Scientist: The target is small ribosomal subunit protein uS19 from Clostridium kluyveri.

Target sequence: MSRSVKKGPYVQESLLKKINELNKKGEKKVIKTWSRSSTIFPQMIGHTIAVHDGRKHVPVYISEDMVGHKLGEFALTRTYRGHVNKTEKTTRVSR

Starting minibinder sequence: MSVFEALREAIEKLARGELSDREVRALIRLMRKIYEQIDDPDDLREIRRYLREVRRLIEERRRRQ

A model of the two together, with the target as the first chain:
């Protein structure tokens, strides 16, 4: 067996359960999550999920086109800022 | 949880008519993306089974409309 093959796409169970609960109630509350690696599922469409970007929870509205992508792809603080963090030697370690 | 457990839950919602047409299309797209990522023969067999089940449920849904 190849150990380079990961277990495939991932989604956090508690996140999905929360989405399913809100859908049953017909409510659209903002859900906080740290699970940037969770795959966006169809039940999430129309919800706003606050995804942690390493600093703050960033609200991400889920649309149909986002399904199959990971939540972290849409909390883009790292990508938006590029690699400038390497040029500063000051400590920004705590949050 | 594994994606297969989450897919099963989504398929059950489809069977109960709890998914919108938009959500059904997104489910199909998701399943195809997952299929492209799978190398393990047992997982391929499982995703193929799920695809057949979704196809049947979609046909059933269309007959009701």
């Amino acid at each position: 067996m190849s150990r380079s093959v990961k277990k495939g796409p991932y989604v956090q169970e508690s996140l999905l359960k929360k989405i399913n609960e809100l859908n049953k109630k017909g409510e659209k509350k903002v859900i906080k999550t740290w699970s940037r690696s969770s795959t966006i599922f169809p039940q999430m469409i129309g919800h706003t999920i606050a995804v942690h970007d390493g600093r703050k929870h960033v609200p991400v509205y889920i649309s149909e086109d986002m399904v199959g992508h990971k939540l972290g792809e849409f909390a883009l603080t790292r990508t938006y800022r590029g690699h400038v963090n390497k040029t500063e030697k000051t400590t920004r370690v705590s949050r | 949880m594994s994606v297969f457990e989450a897919l099963r839950e989504a398929i059950e919602k489809l069977a109960r008519g709890e998914l919108s047409d938009r959500e059904v299309r997104a489910l199909i797209r998701l399943m195809r993306k997952i299929y492209e990522q799978i190398d393990d023969p047992d997982d391929l067999r499982e995703i193929r089974r799920y695809l057949r089940e979704v196809r049947r449920l979609i046909e059933e849904r269309r007959r009701r409309q």

All structures here are predicted, and the binding outcomes are computed from them rather than measured.

What's the verdict on changing the binder's M to P at position 1 and R to V at position 22?

Colleague: Neutral. Predicted binding is about the same, so the starting design remains the parent. At the binder's tip, proline still touches target E13 but loses L16. In helix 2, valine rests against target E64 as arginine did, although binder R25 loses its salt bridge to that glutamate. New hydrogen bonds to target Q43 and K6 may offset the losses.

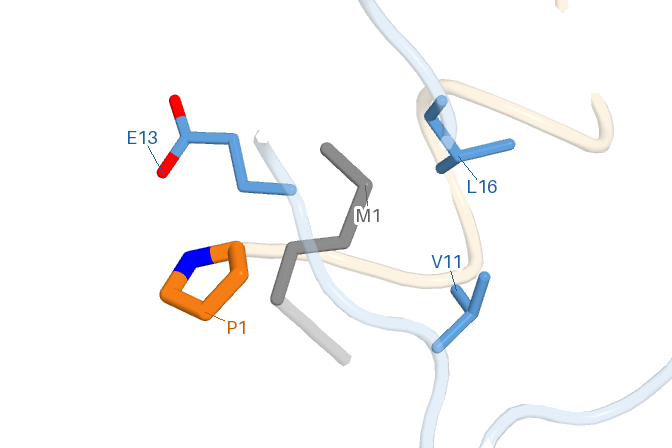
M to P at position 1 near target V11, E13 and L16, with the old side chain gray, the new one orange and target residues blue. Each close-up shows one of several predicted models, with close polar atoms joined by dashes; the text counts only contacts that most of the models share.

Scientist: Is a design with E to M at position 23, A to W at 26 and Q to L at 37 an improvement or a regression?

Colleague: A large predicted regression, so the parent stays. Binder A26 fitted against target P42 and V67, E23 grazed target P42 and I45, and Q37 lay on target P9. Now the binder cannot be placed reliably. Tryptophan may be too bulky for alanine's space, but the three effects cannot be separated.

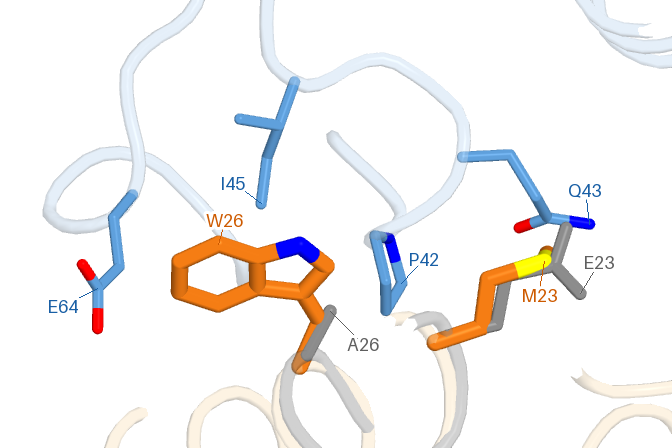
A to W at position 26 and E to M at 23, with the old binder overlaid on the new pose, near target P42, Q43, I45 and E64.

Scientist: Can A to H at position 10 with Q to R at 37 be regarded as beneficial?

Colleague: Yes, predicted binding improves, and this becomes the parent. In helix 1, histidine hydrogen-bonds to target Q43, which alanine hardly reached. Arginine trades glutamine's contact with target P9 for hydrogen bonds to target T39 and the G68 backbone, despite lying against the target's positive K70. The longer reach of either side chain could explain the gain.

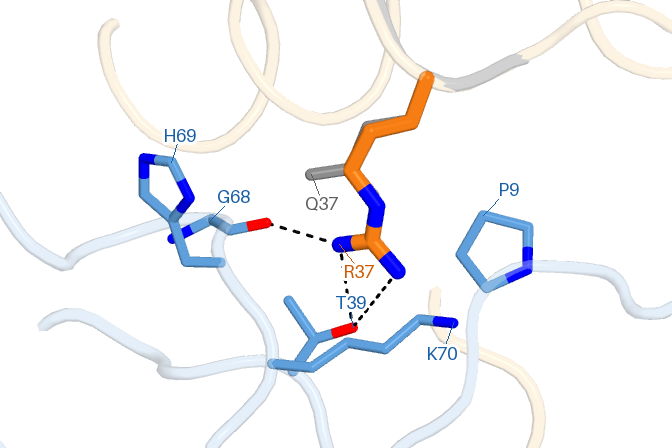
Q to R at position 37, with the old binder overlaid on the new pose, near target P9, T39, G68 and K70.

Scientist: Are M to H at position 1 and A to I at 6 likely to make the binder stickier?

Colleague: No, it is predicted to be far less sticky, and both are dropped. In the parent, M1 touches target V11 and E13 and pairs its backbone with V11, while A6 in helix 1 sits on target F41. The new design has no dependable pose. Branched isoleucine might fit poorly beside that ring, though histidine could also contribute.

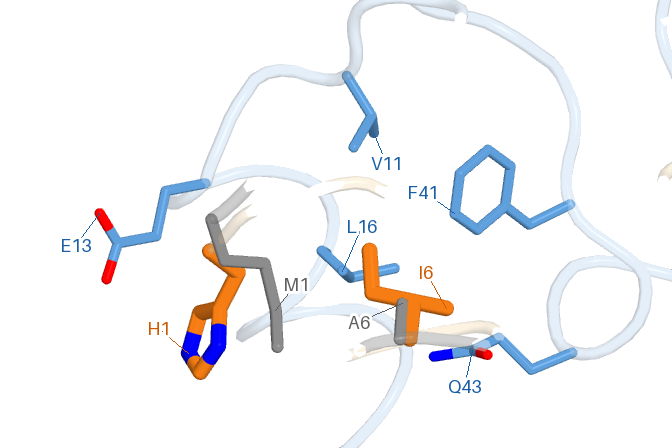
M to H at position 1 and A to I at 6, with the old binder overlaid on the new pose, near target V11, E13, L16 and F41.

Scientist: Is D to E at position 39 predicted to improve on the parent?

Colleague: Yes, slightly, and it is kept. This binder loop residue lengthens but retains its negative charge. Neither version touches the target consistently, so the contacts don't explain the gain.

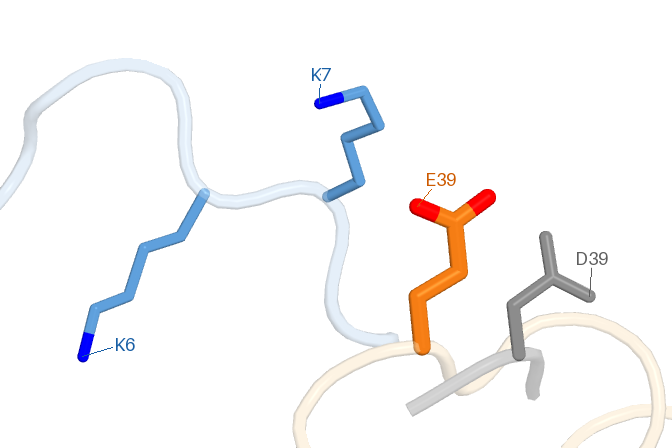
D to E at position 39, shown with target K6 and K7.

Scientist: Do R to Y at position 29 and E to Q at 39 strengthen or weaken the complex?

Colleague: They greatly weaken it in the prediction, so neither is kept. Binder R29 in helix 2 lay against target D65, while E39 had no regular partner. No reliable pose emerges afterward. Losing a positive charge beside the target's acidic E64 and D65 is a plausible cause, but this pair doesn't isolate it.

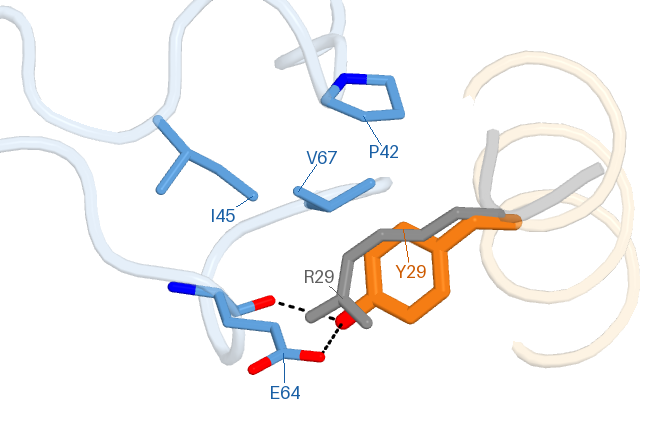
R to Y at position 29, with the old binder overlaid on the new pose, near target P42, I45, E64 and V67.

Scientist: What's the verdict on reverting R to Q at position 37?

Colleague: Neutral. Modelled binding hardly changes, and the parent keeps arginine. Glutamine holds on to target P9 but gives up the hydrogen bonds to target T39 and G68. Relief from repulsion by target K70 may compensate. This suggests that histidine at binder position 10 supplied much of the earlier gain.

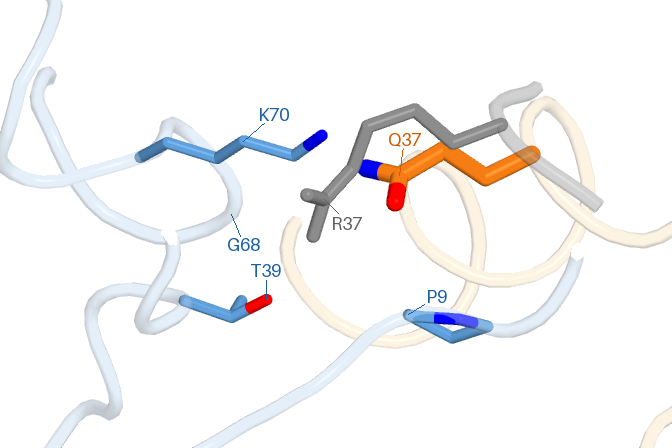
R to Q at position 37, near target P9, T39, G68 and K70.

Scientist: Is K to R at position 33 an improvement or a regression?

Colleague: A predicted improvement, and it enters the parent. Lysine in helix 2 lay against target G68 and H69. Arginine keeps those contacts and adds hydrogen bonds to target H69 and the backbone of D65 and V67. Since the charge is unchanged, the benefit probably comes from its broad guanidinium group, which can donate to several acceptors at once.

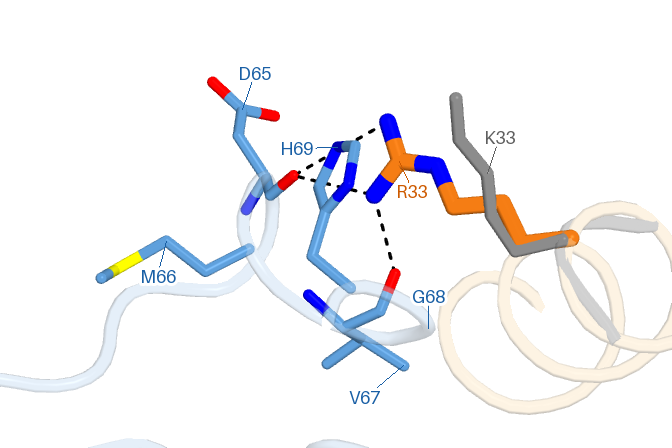
K to R at position 33, near target D65, V67, G68 and H69.

Scientist: Can V to I at position 3, H to L at 10 and R to V at 22 be considered beneficial?

Colleague: Yes, slightly, by prediction, and all three carry forward. Binder I3 covers target P9, Y10, V11 and F41, as valine did. L10 loses histidine's hydrogen bond but still touches target F41, P42 and Q43, and V22 settles against target E64, which arginine only brushed. Nonpolar side chains may suit the greasy patch around target F41, though no single substitution can take the credit.

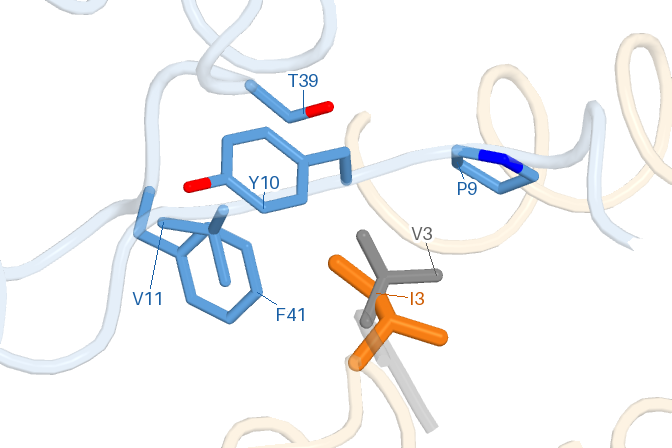
V to I at position 3, near target P9, Y10, V11 and F41.

Scientist: Is V to S at position 22 likely to make the binder stickier?

Colleague: No, expected binding is about unchanged, so valine stays. The smaller serine scarcely reaches target E64, but binder R29 shifts from target D65 to form a salt bridge and a hydrogen bond with E64. That rearrangement may balance the lost packing.

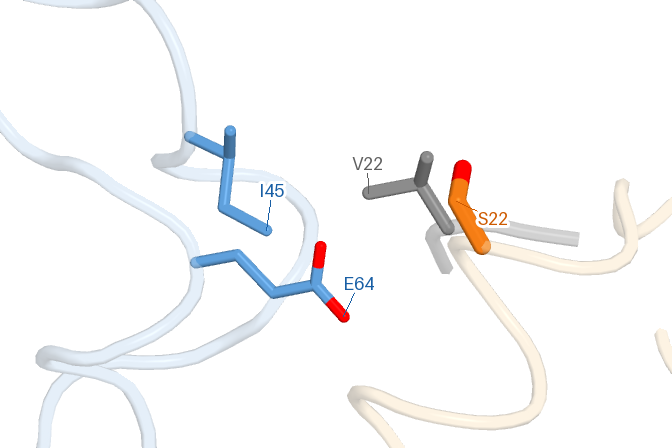
V to S at position 22, near target I45 and E64.

Scientist: Would M to P at position 1 with A to G at 26 improve on the parent?

Colleague: Yes, a slight improvement is predicted, and both are kept. Proline gives up methionine's contacts with target E13, and glycine only skims target P42 and V67, where alanine rested. Binder V22 now reaches target I45. Removing a methyl group might let helix 2 settle differently, but the contacts offer no clear explanation.

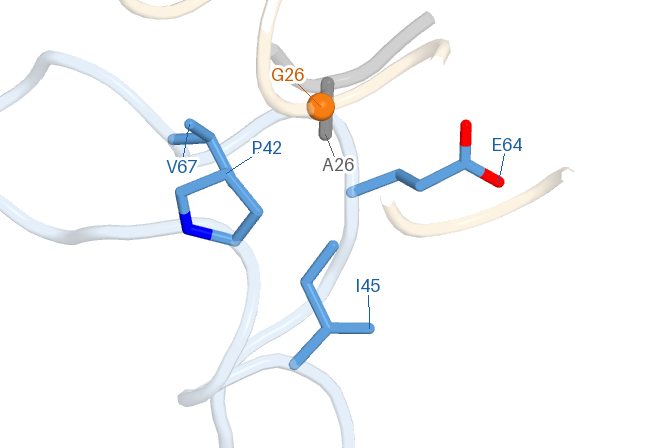
A to G at position 26, near target P42, I45, E64 and V67.

Scientist: Do A to I at position 6, R to Q at 37 and R to E at 48 strengthen or weaken the complex?

Colleague: They sharply weaken the modelled complex, and the parent stands. Isoleucine adds target L16 to alanine's contact with F41, but binder I3 loses target P9 and Y10, and binder L10 loses F41. Glutamine drops the hydrogen bond to target G68, while position 48 in helix 3 has no lasting contact either way. Glutamine alone was neutral in an earlier parent, so I suspect isoleucine displaces helix 1, though the charge reversal could matter too.

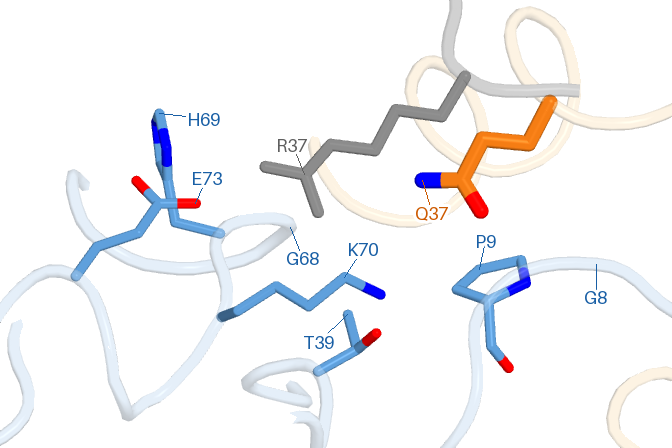
R to Q at position 37, near target P9, T39, G68 and K70.

Scientist: What's the verdict on A to Y at position 6, R to Q at 37 and E to R at 46?

Colleague: Unfavourable, with weaker predicted binding, so none is kept. Tyrosine reaches beyond target F41 to V11, E13 and L16, yet binder I3 again loses target P9 and Y10. Glutamine again lacks the bond to target G68, and position 46 in helix 3 has no steady partner before or after. Enlarging position 6 may win local contacts at its neighbours' expense.

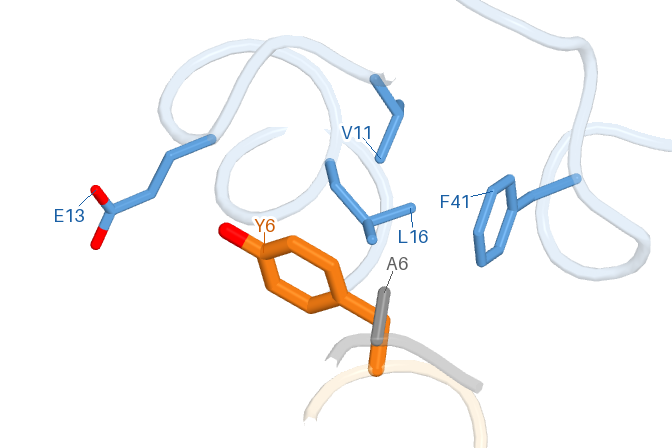
A to Y at position 6, near target V11, E13, L16 and F41.

Scientist: Is V to F at position 22 with R to A at 29 and R to S at 33 an improvement or a regression?

Colleague: A predicted regression, so the parent is unchanged. Phenylalanine keeps target I45 but loses E64. Alanine loses arginine's hydrogen bond to the target's E64 backbone and its contact with D65. Serine bonds to the target's G68 backbone in place of the network with D65, V67 and H69. Shortening both arginines probably costs their grip on this stretch, though each substitution's share is unknown.

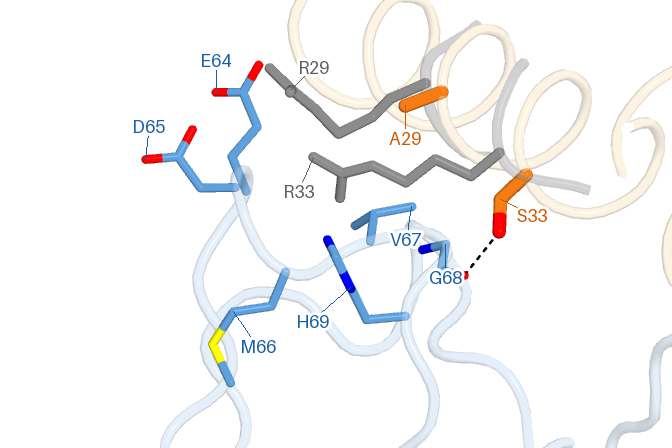
R to S at position 33 and R to A at 29, near target E64, D65, V67, G68 and H69.

Scientist: Which design is best overall?

Colleague: The current parent, which has a confident interface and far better predicted binding than the start. It carries P1, I3, L10, V22, G26, R33, R37 and E39.

Its sequence: PSIFEALRELIEKLARGELSDVEVRGLIRLMRRIYERIEDPDDLREIRRYLREVRRLIEERRRRQ

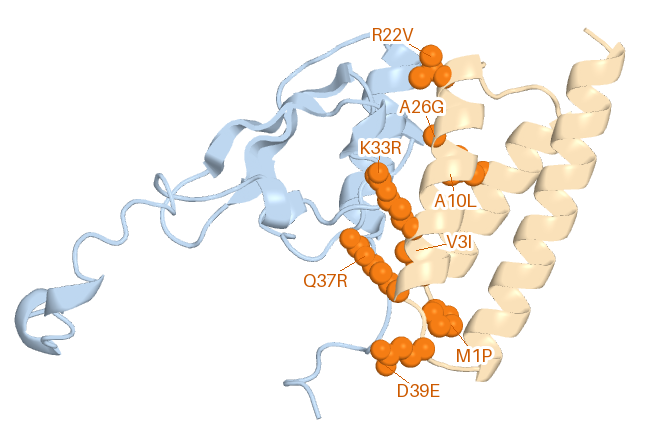
The final complex, with the target pale blue, the binder pale orange and side chains that differ from the start as orange spheres.

Scientist: What does this target want from a binder?

Colleague: The predictions favor nonpolar cover over the target's P9, Y10, V11, F41 and P42, supplied by binder I3, A6, L10, L30, I34 and I38. They also favor long, positive hydrogen-bond donors along target E64 to H69, supplied by binder R25, R29 and R33. Arginine at 33 has the clearest support from a single substitution. Binder position 22 tolerates valine or serine, and 37 arginine or glutamine.

They favor keeping binder positions 6 and 26 small, and avoiding the loss of arginine at 29 or 33. Those cautions are inferred largely from designs with several substitutions at once.